The target is a bacterial protein with an HxlR-type helix-turn-helix domain. The site considered here combines helices with neighbouring loops, and the binder is a 64-residue minibinder.

Target sequence: MSKPTSKNWNGCAFRYAATVLGDAWMLLILRDLMFRKARHFGDFVAAGEGISTNILTDRLARLEAEGVIHRAPDPDNRVRVIYSLTEKGRALAPVLLAMIDWSASWDPATEVPQDFIAGYRDQPELFGRALVRSLQGTQRQPD

Starting binder: MSKKLKKLFKKLYKKFKKEKKKGSDEAEEMLEKIVQAFFIAYHYFTQGNLDEDKAEKEVEKILQ

Modelled complex:
């Protein structure tokens, strides 16, 4: 069992979640995969957050090591790789939706349409399932 | 998000709620399409390239 992300790991759920969600760059990579159709290295660079290529390389490697993303050769361009969410990664979709809801509740500058937030609050489980299904159906399966 | 897309999502969500109250199996499928369409529209508006016509076209594809 892997404990190596922290010397004082003790089975705490928050410490485990923080190995993925506690780094701002890893969280934004997840956002890009879930909500912005990012697939290639260049898509994450172009997302406008100013991430350096060294940091992006490291954070993608960490997400892959945690089993949250998978990379495979791009069948349409063999010199590129495609990054995609694993089942474990897609299971974070309800968590990221809850983060959107929290941000919209406390930050007036959060850019989320009110009708979406109202619908999410009315049917949070259905929104989570719909997002997970959308991620399964729109992500290309690499060989 | 454009005013047209906001009105479209409000109308579709209202229809979803009517079907859900009826207990229709279609209600969950409608919601799944609405959520997919919302995230496609959100994608276009958060990229810094506000192409309303393209966003509307992609949303229409999902909602068919």

The site includes the target's Arg31 and Phe35 to Lys37, Ile100, and much of the stretch from Glu111 to Leu131. All structures and binding effects here are model predictions, and experiments might show something different. The starting binder has no reliably modelled position on the target.

What does Phe16Trp/Phe39Trp/Ile40Thr do to the starting binder? Predicted binding is essentially unchanged. Two rings grow, one in each of the binder's first two helices, and an isoleucine becomes smaller and polar, but there is still no dependable placement from which to read contacts.

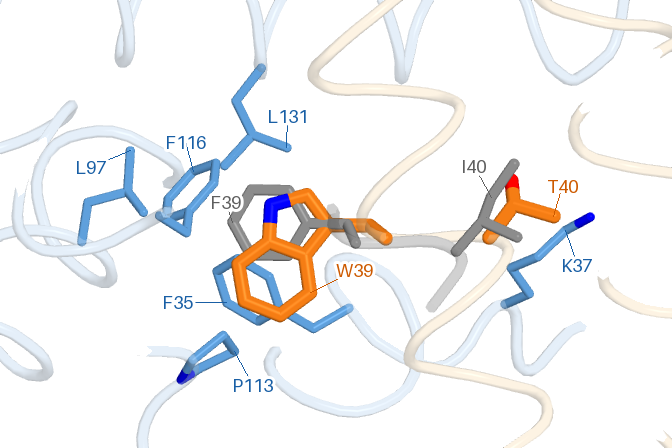
Phe39Trp/Ile40Thr near the target's Phe35, Leu97, Phe116 and Leu131, with old side chains gray, new ones orange and target residues blue. Dashes in these pictures mark polar contacts in a single prediction; a bond that most other predictions lack is treated as absent in the text.

How does Gln36Tyr, in the binder's second helix, compare? It scores about level with the start. Tyrosine offers an aromatic face in place of an amide, yet the binder's position remains uncertain.

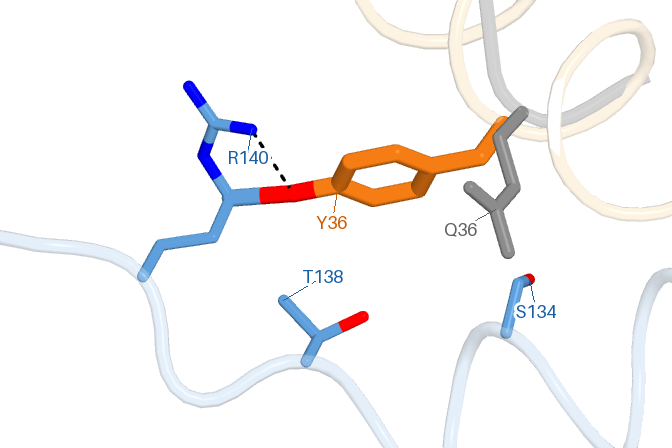
Gln36Tyr with the target's Ser134, Thr138 and Arg140.

What about Glu32Asp, in the same helix? Predicted binding stays about where it was. The side chain keeps its negative charge and loses one carbon, and no clear docking emerges.

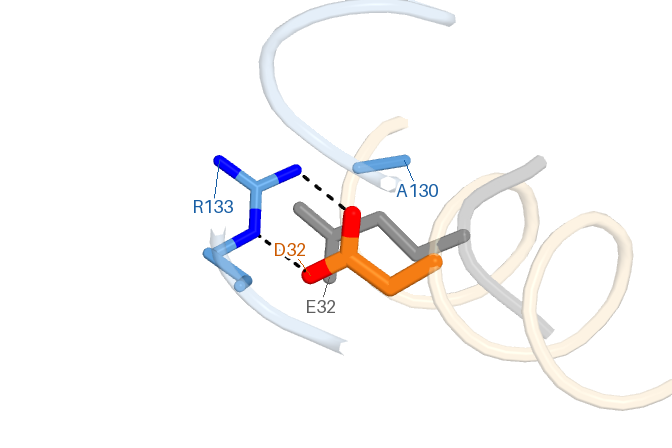
Glu32Asp with the target's Ala130 and Arg133.

What follows from Lys6Ser/Gln36His/Tyr42Leu? The mutant scores much like the start, which remains the best design so far. Some contacts do appear: the binder's Ser6 hydrogen-bonds to the target's Asp115, His36 grazes Ser134 and Thr138, and Leu42 brushes Pro113. They may be too sparse to matter.

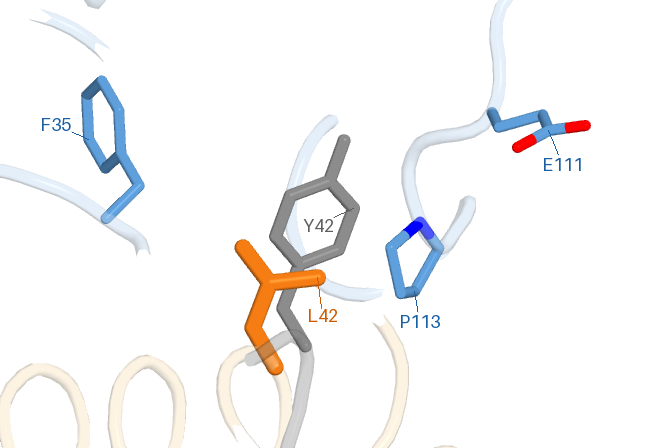
Tyr42Leu with the target's Phe35, Glu111 and Pro113.

What happens with Phe16Thr alone? Predicted binding is greatly improved, and this becomes the best design so far. The binder now settles on the target, although Thr16, in its first helix, only grazes the target's Gln123. So light a contact hardly explains the gain. Since the earlier mutant with tryptophan here did not help, a plausible inference is that a bulky ring at position 16 keeps the rest of the interface from seating.

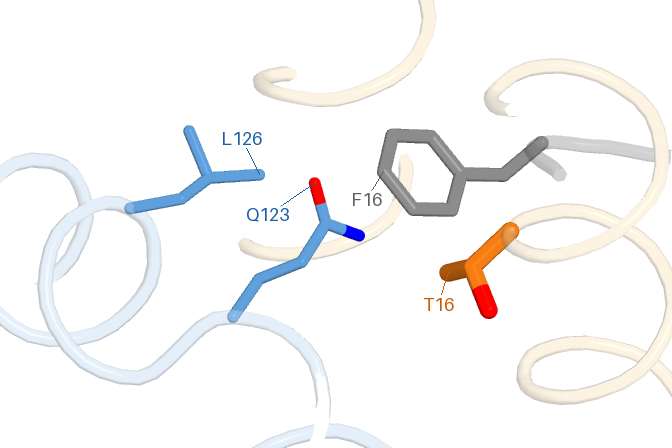
Phe16Thr with the target's Gln123 and Leu126.

With Thr16 carried forward, what does Lys10Arg do? Predicted binding is about unchanged. In the first helix, Lys10 only skims the target's Asp115, whereas arginine rests against it with the same positive charge. Elsewhere, the binder's Glu32 loses its packing on Leu126. The substitution is not kept.

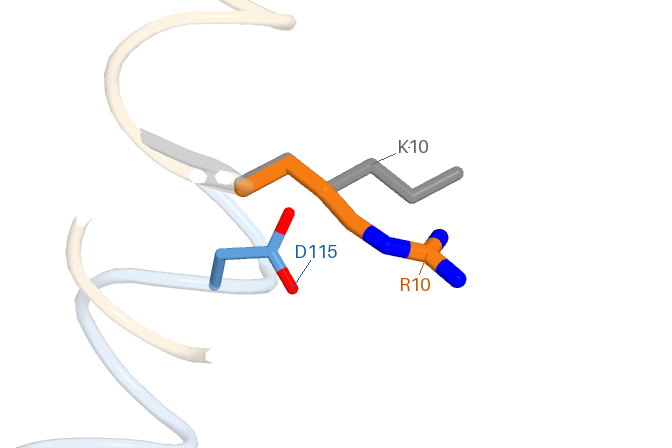
Lys10Arg with the target's Asp115.

How does Phe38Ala, in the second helix, fare? It scores about even with the best design so far and is not adopted. The ring lies against the target's Asp115, Phe116 and Phe127, while alanine reaches only Phe116. The binder's Leu31 gains packing on Leu126 as Glu32 loses it, and Tyr42 reaches Ile100. These shifts may compensate for the missing ring.

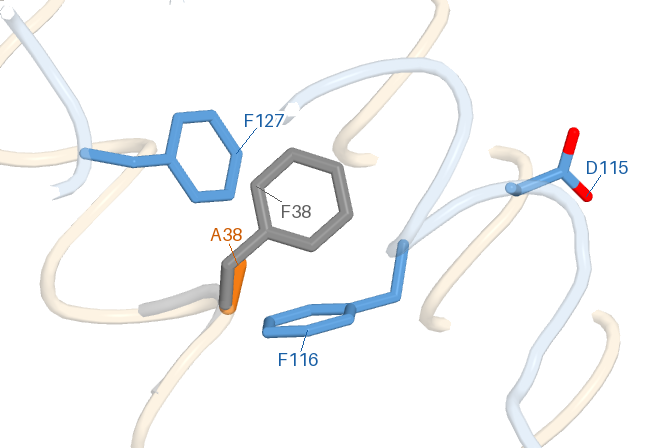
Phe38Ala with the target's Asp115, Phe116 and Phe127.

What is the effect of Phe9Tyr, in the first helix? Predicted binding is sharply reduced. Both rings sit against the target's Pro113 and Phe116, and the changes at the binder's Tyr42 and Glu32 match those Phe38Ala tolerates, so the contacts do not explain the drop. Perhaps the added hydroxyl is hard to accommodate on this nonpolar patch.

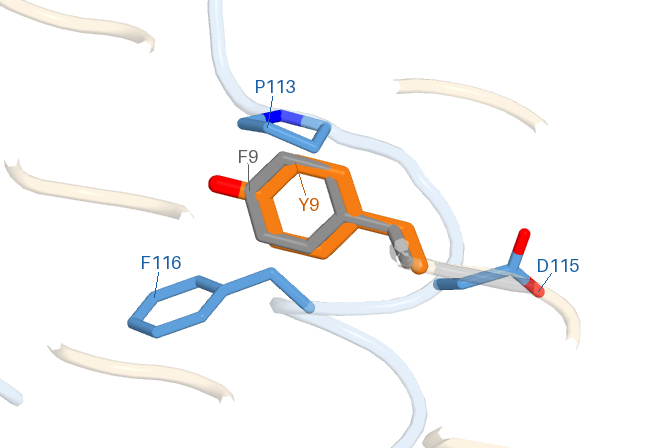
Phe9Tyr with the target's Pro113, Asp115 and Phe116.

Where does Tyr13Asn/Val35Tyr/Tyr42Ser lead? It scores far below the best design so far, and the binder loses its defined placement. Before the change, Tyr13 lies along the target's Asp115, Ala118 and Gly119 and hydrogen-bonds to Asp122. Val35 fits against Leu126, Phe127 and Ala130, and Tyr42 covers Phe35, Pro113 and Phe116. Removing two rings and crowding the valine's space could each hurt, but their effects cannot be separated.

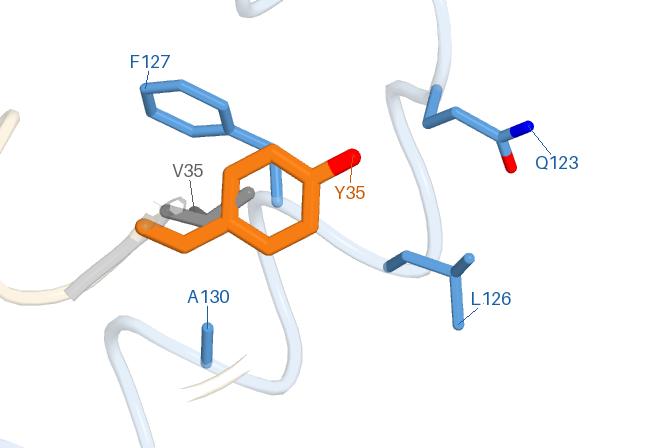
Val35Tyr with the target's Gln123, Leu126, Phe127 and Ala130.

And Met1Ala/Phe9Trp/Leu31Phe? Predicted binding is greatly reduced. At the binder's tip, alanine gives up methionine's contact with the target's Pro113. Trp9 still meets Pro113 and Phe116, and Phe31 presses on Gln123 and Leu126, which leucine only brushes, while Glu32 leaves Leu126. Together with Phe9Tyr, this suggests a snug fit at position 9, though the other substitutions may contribute.

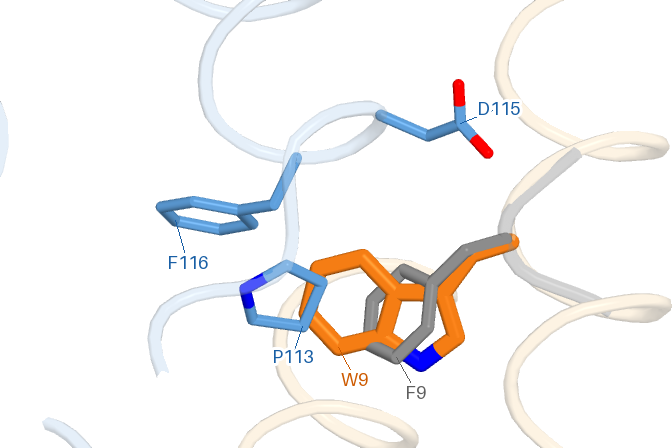
Phe9Trp with the target's Pro113, Asp115 and Phe116.

How does Phe39Gln turn out? The mutant scores far below the best design so far. From the second helix, Phe39 reaches into a hydrophobic pocket formed by the target's Phe35, Leu97, Phe116, Phe127, Ala130 and Leu131. With glutamine, the model no longer places the binder reliably. Burying an amide without hydrogen-bond partners is costly, which probably accounts for the loss.

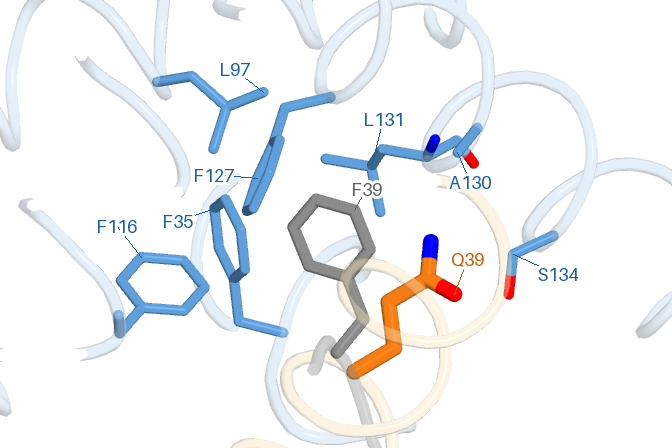
Phe39Gln laid onto the earlier design's pose, with the target's Phe35, Leu97, Phe116, Phe127 and Leu131.

What comes of Phe9Tyr/Leu31Phe/Gln47His? Predicted binding is reduced by a wide margin. No trustworthy pose remains, so Phe9's packing on the target's Pro113 and Phe116 has no clear replacement, nor do the light contacts of Leu31 with Gln123 and Leu126 or of Gln47 with Arg36. Phe9Tyr causes a large drop alone, so little can be concluded about its companions.

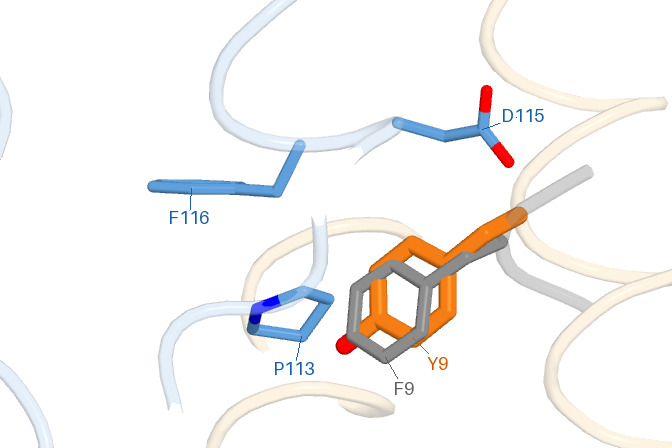
Phe9Tyr with the target's Pro113, Asp115 and Phe116.

What does His43Pro do in the second helix? It scores far below the best design so far. Histidine hydrogen-bonds to the backbone of the target's Phe35 and leans on Arg36 and Lys37, while proline keeps only the packing. The binder's Leu31 and Gln47 gain contacts, but Met1 leaves Pro113, Phe45 leaves Glu111, and Tyr13 loses its bond to Asp122. Proline cannot donate a hydrogen bond and tends to distort helices, which may explain such scattered changes.

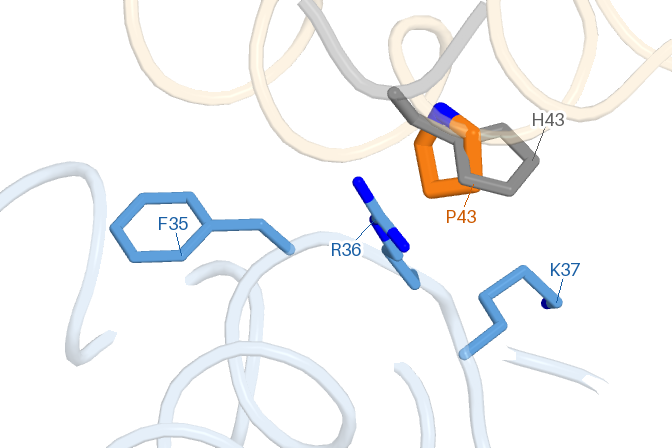
His43Pro with the target's Phe35, Arg36 and Lys37.

How does Glu32Asp/Tyr42Phe/Phe45Thr compare? Predicted binding is reduced. Asp32 keeps a salt bridge to the target's Arg133 but loses glutamate's bridge to Arg129 and its packing on Leu126. Phe42 retains tyrosine's contacts and adds Ile100, while Phe38 slips off Asp115. Thr45 merely grazes Pro113, where the ring covers Glu111, Val112 and Pro113. Shorter reach at positions 32 and 45 is a plausible cause, though neither is isolated here.

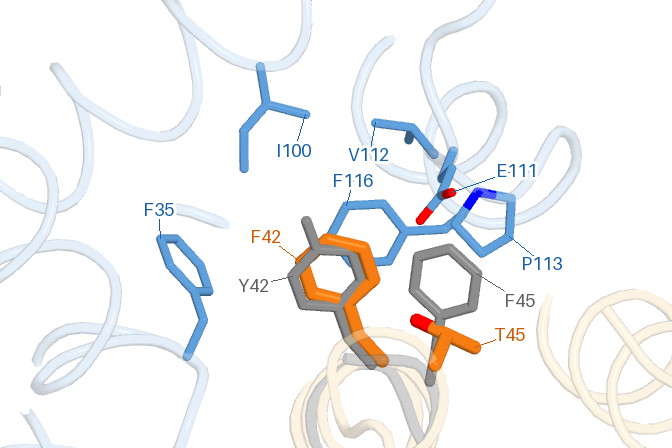
Tyr42Phe/Phe45Thr with the target's Phe35, Ile100, Glu111, Val112, Pro113 and Phe116.

What happens with Lys10Trp? The mutant falls far below the best design so far in predicted binding. Where lysine skims the target's Asp115, tryptophan lies against Asp115, Phe116 and Phe127. The binder's Lys20, Glu28 and Leu31 also gain contacts, but Phe9 loses Pro113 and Phe116, and Met1 loses Pro113. Unlike flexible arginine, the broad ring seems to shift the first helix, displacing contacts more useful than those it adds.

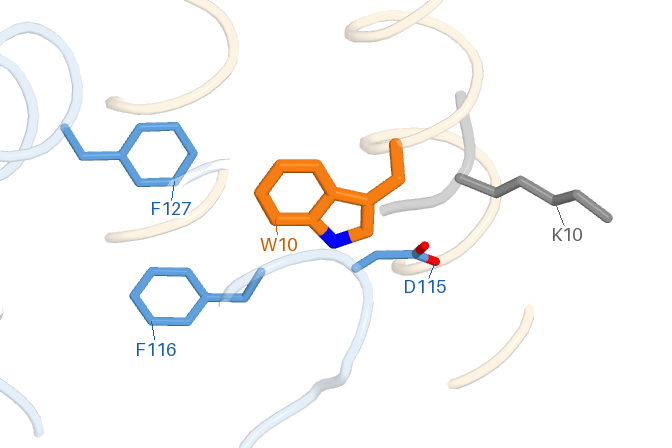
Lys10Trp with the target's Asp115, Phe116 and Phe127, the old binder laid onto the new pose.

What is the result of Phe39Leu/His43Ser/Thr46Met, all in the second helix? Predicted binding is improved, making this the best design so far. Leu39 gives up the target's Phe35 and Leu97 but stays against Phe116, Phe127, Ala130 and Leu131. Ser43 preserves the hydrogen bond to Phe35's backbone without histidine's packing. Met46 keeps threonine's backbone hydrogen bond to Arg36 and adds packing on Arg31, Phe35 and Arg36.

Elsewhere, the binder's Phe38 trades Asp115 for Gly119, Tyr42 reaches Ile100, and Gln47 settles on Arg36, while Lys20's contact with Gln123 and Glu32's bridge to Arg133 disappear. Methionine's longer, nonpolar side chain may help, but the gain belongs to the three substitutions together.

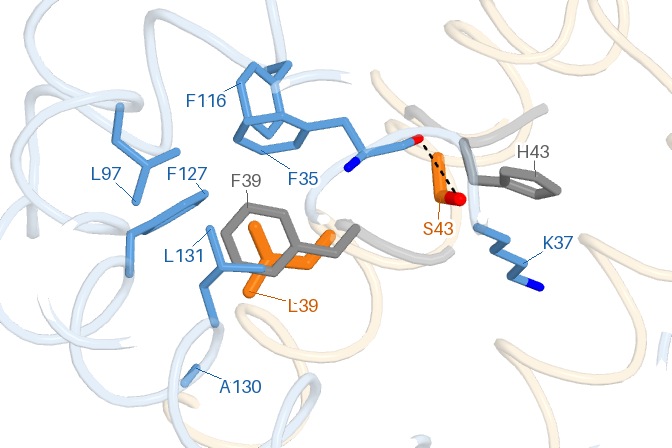
Phe39Leu/His43Ser with the target's Phe35, Lys37, Leu97, Phe116, Phe127 and Leu131.

The best design overall carries Phe16Thr/Phe39Leu/His43Ser/Thr46Met. Its predicted binding is far above the start's, and its interface is modelled with confidence.

Final binder: MSKKLKKLFKKLYKKTKKEKKKGSDEAEEMLEKIVQAFLIAYSYFMQGNLDEDKAEKEVEKILQ

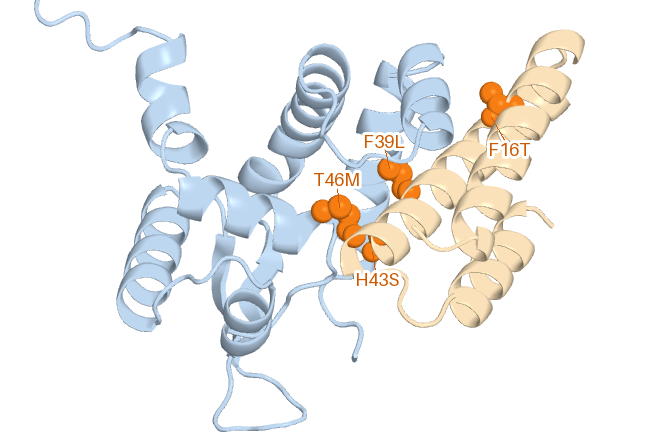
The whole final complex, with the target pale blue, the binder pale orange and side chains that differ from the start as orange spheres.

For this target, the predictions favor a binder that covers the nonpolar surface around its Phe35, Pro113, Phe116 and Phe127. The clearest preferences are a small residue such as threonine at binder position 16, phenylalanine at 9, and a hydrophobic side chain at 39, either leucine or phenylalanine. At 43, they favor a hydrogen-bond donor such as serine or histidine facing the backbone of the target's Phe35.

With less direct support, they favor keeping the binder's rings at 13, 42 and 45, compact Val35 against the target's Leu126 and Phe127, and Met46 across Arg31, Phe35 and Arg36. Binder position 38 tolerates alanine, and position 10 accepts lysine or arginine. The predictions argue against bulky rings at 10 or 16, tyrosine and possibly tryptophan at 9, a polar amide at 39, and proline at 43.